User: The target is vanillate O-demethylase oxidoreductase from Enterobacterales, possibly a single domain: MEEYRWSPSQFVFERFTPAAENNTAAKNAFYIELASSGQRLQVAADQTIAQVLQHAGVEVVLSCEQGMCGSCITGVLDGLPEHRDSVLTAEEKAGNDQITLCCSRAKSPLLVLDL

The starting nanobody, numbered sequentially along its chain: QVQLQESGGGLVAAGGSLRLSCAASGNILLILDMGWYRQAPGKERELVASITYSGVAQYADSVKGRFTISRDNAKNTVYLAMASLKPEDTAVYYCAAEVAFPDPDDPDSYEPEDYWGQGTQVTVSS

Here is the predicted structure of the unmutated complex.
């Protein structure tokens, strides 16, 4: 009399069947940590930092979402951004203390965000 | 290939203080969370305190206000300052760290693993 909803067989099936070569998150993923709470979130290759923050219930100010306005500029307390925006100057990018949440990523395994 | 080494344990009278240290060494890219656990004889291992990379700490209710966790990321070291010690604080204290490495099969990925120290005895006499 087995139920298929919330059942061990469904959970075991997910663990038993490795998603072979479906490791997109593992190849281009990085972590962010929110300095205020210590919350750590993974940003997968197909996600933006802004999307991950919104899914976690963090308020993010977005306008263009294309890296052409300054609405999503956020402080970086540690780590190395990979800048993809058109808003920060070369000098600001070199300082690595700011990031555009809508389009930029990380060169380091972790970014500590001033949120 | 990572080693956690605790120090600072010992025998102390009730009401006394101790400071535990735990240094991580080896092939380390980044240490994420660090923490202290303890295990008294006949009891399960329990979390005492944890601290995130950026320094956000959490404490077991039984030690709040008496213990302080801190870390030095430049030295890959976590500390536990223990004050107002009670006999019920007697236990083996274990350091734990969540360590990220480059994956040798995928150098662009970072998979964290948990590491534990060997433990240091803290004994609080009445």
């Amino acid at each position: 009399m087995e139920e298929y909803r919330w059942s061990p067989s469904q959970f075991v099936f997910e663990r038993f069947t490795p998603a072979a070569e479906n490791n997109t998150a593992a190849k281009n993923a990085f972590y962010i940590e929110l300095a205020s709470s210590g919350q750590r979130l993974q940003v997968a290759a197909d996600q933006t930092i802004a999307q991950v923050l919104q899914h976690a219930g963090v308020e993010v100010v977005l306008s263009c979402e294309q890296g052409m306005c300054g609405s999503c500029i956020t402080g970086v307390l540690d780590g190395l951004p990979e800048h993809r925006d058109s808003v920060l100057t070369a000098e600001e990018k070199a300082g690595n203390d700011q990031i555009t949440l809508c389009c930029s990523r990380a060169k380091s395994p972790l970014l500590v965000l001033d949120l | 290939q990572v080693q956690l080494q605790e120090s600072g344990g010992g025998l102390v009278a009730a009401g006394g203080s101790l400071r535990l240290s735990c240094a991580a060494s080896g092939n380390i890219l980044l240490i994420l969370d660090m923490g202290w656990y303890r295990q008294a004889p006949g009891k399960e291992r329990e979390l005492v305190a944890s601290i995130t990379y950026s320094g956000v700490a959490q404490y077991a209710d039984s030690v709040k206000g008496r213990f302080t966790i801190s870390r030095d990321n430049a030295k890959n070291t976590v500390y536990l300052a223990m004050a107002s010690l009670k006999p019920e604080d007697t236990a083996v204290y274990y350091c734990a760290a969540e360590v990220a490495f480059p994956d040798p099969d995928d150098p662009d990925s970072y998979e964290p693993e948990d590491y534990w120290g060997q433990g240091t005895q803290v004994t609080v006499s009445s």

How does it sit?

Model: The structures and binding effects are all computed, so they may be mistaken. The nanobody's Leu29, Leu30 and Tyr110 rest against target Pro109. Its Asp33 and Glu98 form salt bridges with target Arg40, which Leu32 also touches. In CDR2, Thr52 and Ser54 hydrogen-bond to target Glu33, and Tyr53 to target Asp78.

User: What do L30F, D33A and Y53H do?

Model: They bring a large predicted loss. Binder Ala33 cannot keep the salt bridge with target Arg40, and the smaller His53 still bonds to target Asp78 but leaves target Val112. Either may contribute.

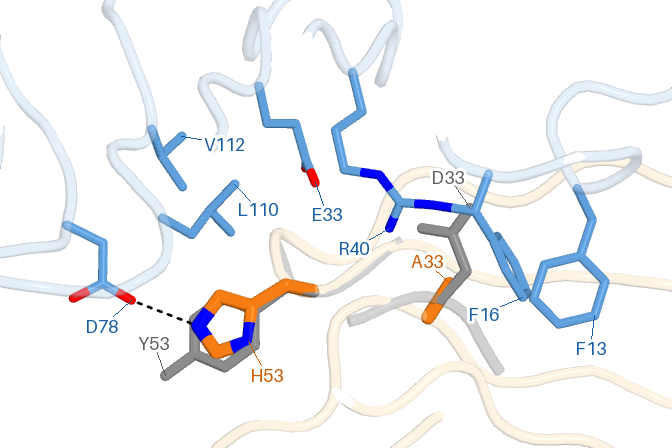
Y53H and D33A near target Glu33, Arg40 and Asp78, with old side chains gray, new ones orange and target residues blue. Dashes in these pictures mark polar contacts in a single prediction; a bond that most other predictions lack is treated as absent in the text.

User: And L32W, D33W, T52E and Y110E?

Model: These are predicted to be very damaging, with no reliable placement. Tryptophans may crowd target Arg40, and binder Glu52 puts an acid where threonine bonded to the acidic target Glu33.

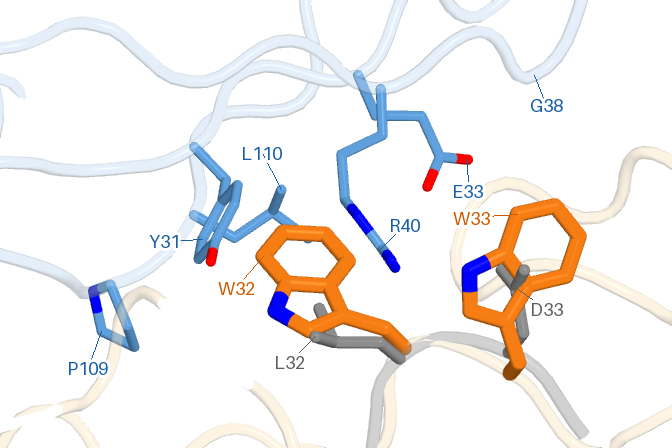
D33W and L32W with target Tyr31, Glu33 and Arg40.

User: How about Y53R, S109G and P112V?

Model: This step ranks better and becomes the template. Binder Arg53 turns tyrosine's hydrogen bond with target Asp78 into a salt bridge and adds a backbone hydrogen bond to target Glu33. As the pose shifts, binder Ala100 reaches target Pro109. The other substitutions hardly meet the target, so arginine is the likeliest cause, though it is not isolated.

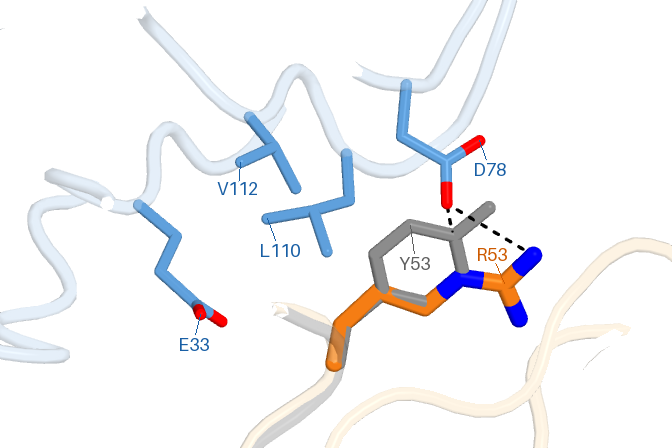
Y53R with target Glu33, Asp78, Leu110 and Val112.

User: What follows from L32P, G35Y, A96P and G109V?

Model: Binding is predicted to weaken sharply, and the pose is uncertain. Binder Leu32 lay against target Tyr31 and Arg40. The other positions had no lasting contact, but the prolines could distort the nanobody's backbone.

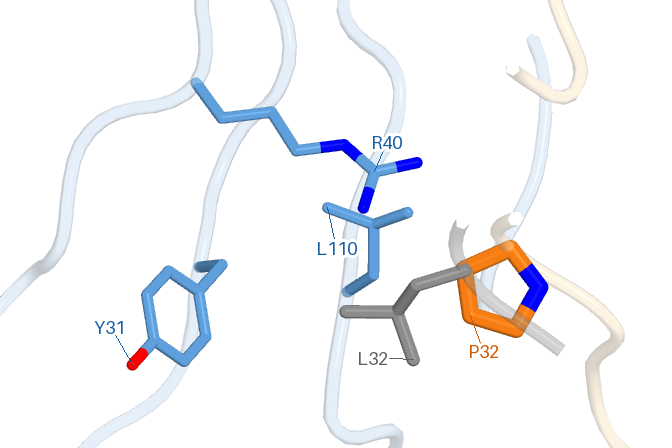
L32P with target Tyr31, Arg40 and Leu110.

User: And V56L, A100V and Y110S?

Model: They rank much worse, without a dependable pose. Serine removes the binder ring that covered target Ala29 and Pro109. The larger Leu56 and Val100 may also fit poorly against target Gly38 and Pro109, respectively.

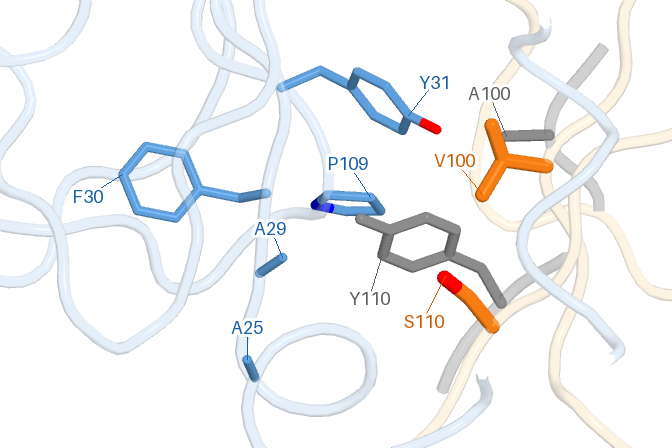
Y110S and A100V with target Ala29, Tyr31 and Pro109.

User: What about R53K, E98K, A100I and D103I?

Model: The set is predicted to be harmful. Binder Lys53 keeps the salt bridge with target Asp78 but lacks the backbone bond to target Glu33. Reversing the charge at binder position 98 forfeits its bridge to target Arg40, and a new bond to target Arg15's backbone apparently does not compensate.

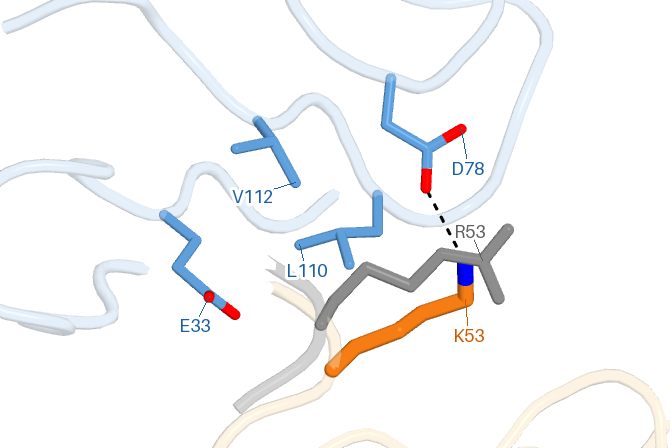
R53K with target Glu33, Asp78 and Leu110.

User: How do S54D, E98D, A100M and D114H fare?

Model: The predicted loss is large, and the placement unresolved. Binder Asp54 may repel target Glu33, which serine bonded to, while the shorter Asp98 may struggle to reach target Arg40.

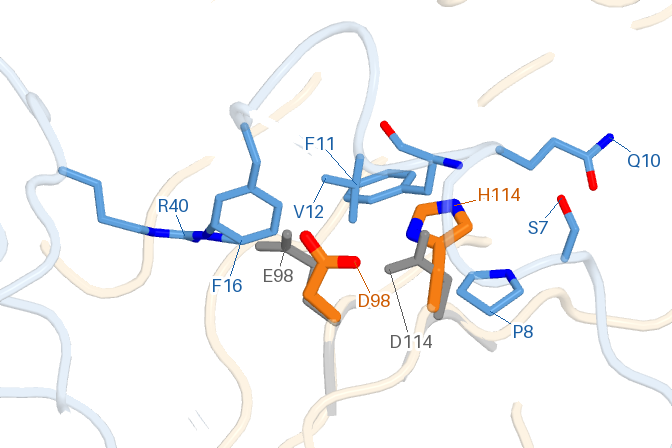
E98D and D114H with target Gln10, Phe16 and Arg40.

User: And L32F, G35D, Y110H and D114G?

Model: These rank far worse. In a shifted pose, binder Phe32 keeps target Tyr31 but loses Arg40, and binder His110 leaves target Ala29 and Pro109. That nonpolar patch may suit a more polar ring poorly.

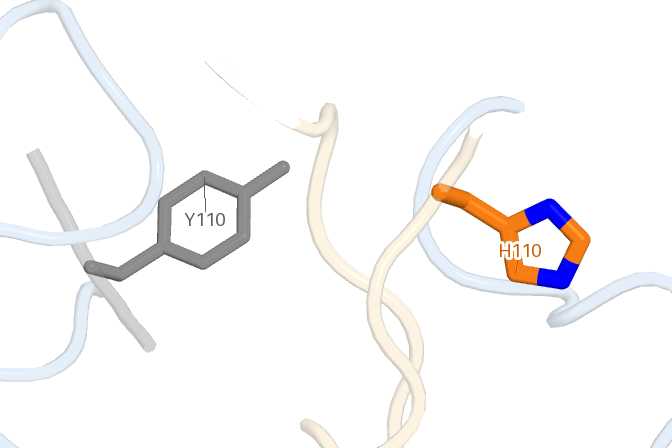
Y110H, with no target residue near enough to draw.

User: What of D33I, M34Y, R53K and V56N?

Model: They are predicted to be highly damaging, and no trustworthy pose emerges. Isoleucine removes the binder acid that pairs with target Arg15 and Arg40 in the template. Asparagine also makes the binder's contact point with target Ser37 and Gly38 polar.

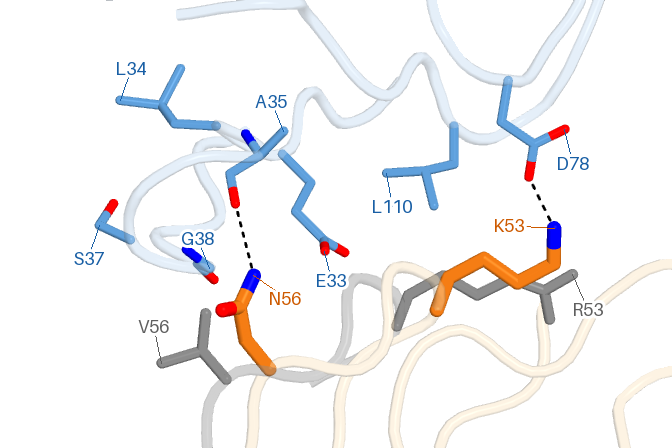
V56N and R53K with target Ser37, Gly38 and Asp78.

User: What happens with M34V, T52H and Y115R?

Model: Predicted binding weakens greatly, leaving the placement in doubt. Only binder Thr52 had steady contacts, with target Glu33 and Gly38, and histidine may be too bulky there. Replacing the nanobody's Met34 could also disturb its core.

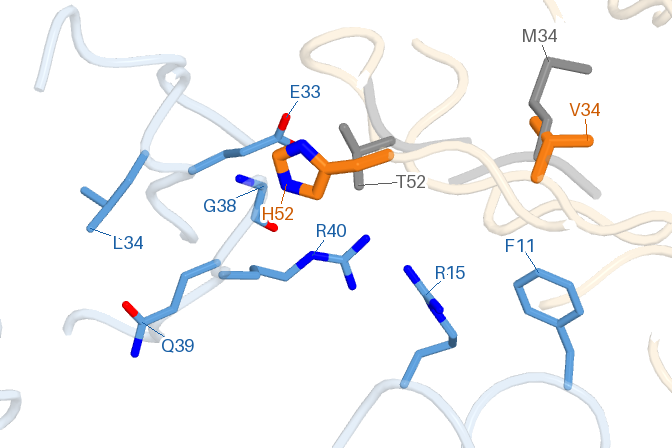
T52H and M34V with target Glu33, Gly38 and Arg40.

User: And S54Y, D106S and Y115H?

Model: This step ranks much worse, with no convincing pose. Binder Ser54 bonded to target Glu33 through both backbone and side chain, an arrangement a large ring may disrupt. The other positions made little or no contact.

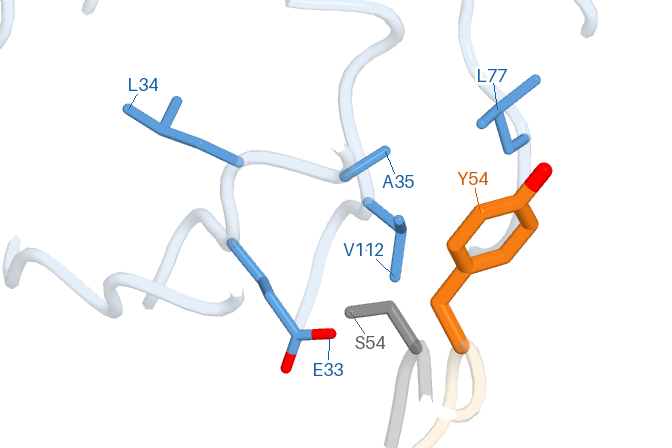
S54Y with target Glu33, Ala35 and Val112.

User: What about L30I, F101Q, D108Y and Y110F?

Model: They give a predicted gain and form the new template. Binder Phe110 keeps target Ala29 and Pro109 and adds Phe30 and Tyr31, perhaps settling closer without the hydroxyl. Binder Ile30 retains leucine's contacts, while Gln101 and Tyr108 make no lasting ones. The ring is a plausible but unproven cause.

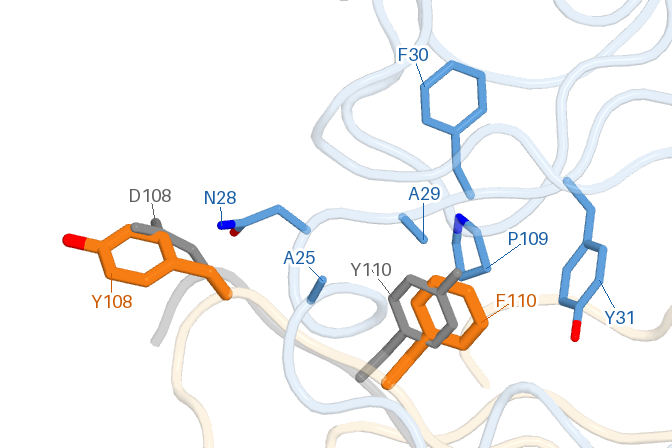
Y110F and D108Y with target Ala29, Phe30, Tyr31 and Pro109.

User: How do L32A, D106E and F110L compare?

Model: They are predicted to be very harmful, and the pose becomes unreliable. Binder Ala32 and Leu110 both offer less surface around target Tyr31. Glu106 keeps the binder's charge beside target Lys27 but lengthens the side chain.

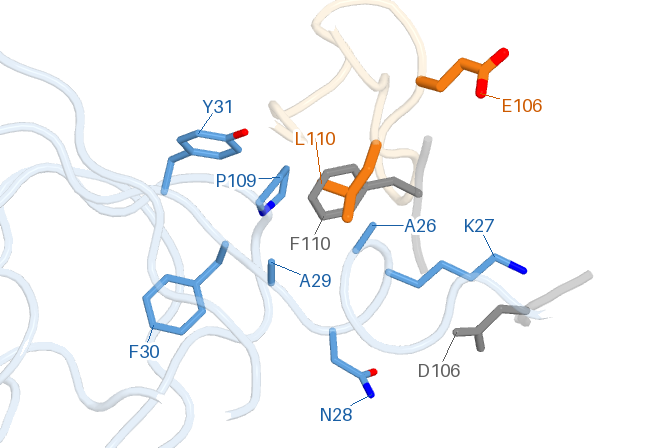
F110L and D106E with target Lys27, Tyr31 and Pro109.

User: And R53Y, Q58N and D114N?

Model: The result ranks worse. Binder Tyr53 still touches target Leu110 and Val112, but trades the Asp78 salt bridge for a hydrogen bond and loses the backbone bond to target Glu33. The other positions scarcely reach the target, which again suggests that arginine matters.

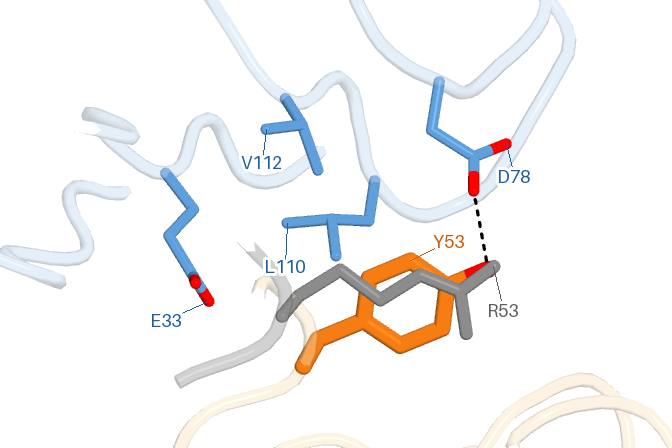
R53Y with target Glu33, Asp78, Leu110 and Val112.

User: What do T52P, D106I and F110V do?

Model: A large loss is predicted. Binder Pro52 cannot donate threonine's hydrogen bond to target Glu33, and binder Val110 holds target Pro109 but loses Ala29, Phe30 and Tyr31. Binder Ile106 still touches target Lys27, now without an opposing charge.

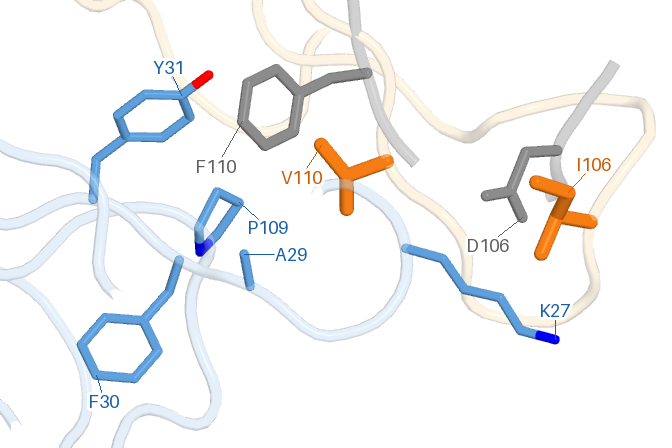
F110V and D106I with target Lys27, Tyr31 and Pro109.

User: Which design is best overall?

Model: The template carrying L30I, Y53R, F101Q, D108Y, S109G, Y110F and P112V ranks far better than the start, with a confidently predicted interface: QVQLQESGGGLVAAGGSLRLSCAASGNILIILDMGWYRQAPGKERELVASITRSGVAQYADSVKGRFTISRDNAKNTVYLAMASLKPEDTAVYYCAAEVAQPDPDDPYGFEVEDYWGQGTQVTVSS

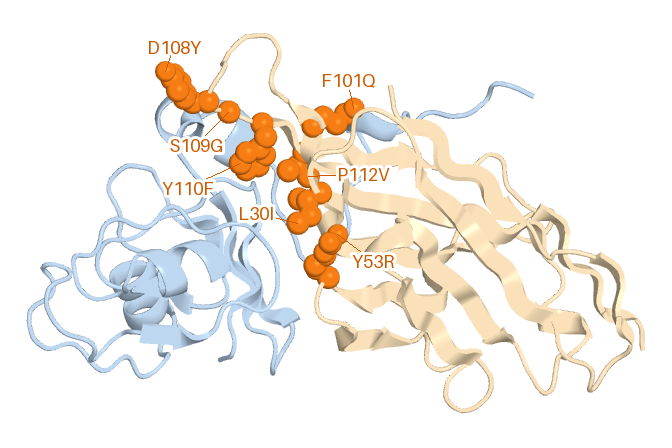
The final complex, with the target pale blue, the binder pale orange and side chains that differ from the start as orange spheres.

User: What does this target want from a binder?

Model: The predictions favor matched charges beside nonpolar packing. On the binder, that means Arg53 facing target Asp78, Asp33 and Glu98 facing target Arg40, and small hydroxyl side chains at 52 and 54 for target Glu33. They also favor binder Phe110 across target Ala29, Phe30, Tyr31 and Pro109, supported by aliphatic residues at binder positions 29, 30 and 32 and compact ones at 56 and 100.

They disfavor removing those charges, putting bulk or acids at binder 52 or 54, and making binder 110 smaller or more polar. Because substitutions always come in groups, each preference is an inference.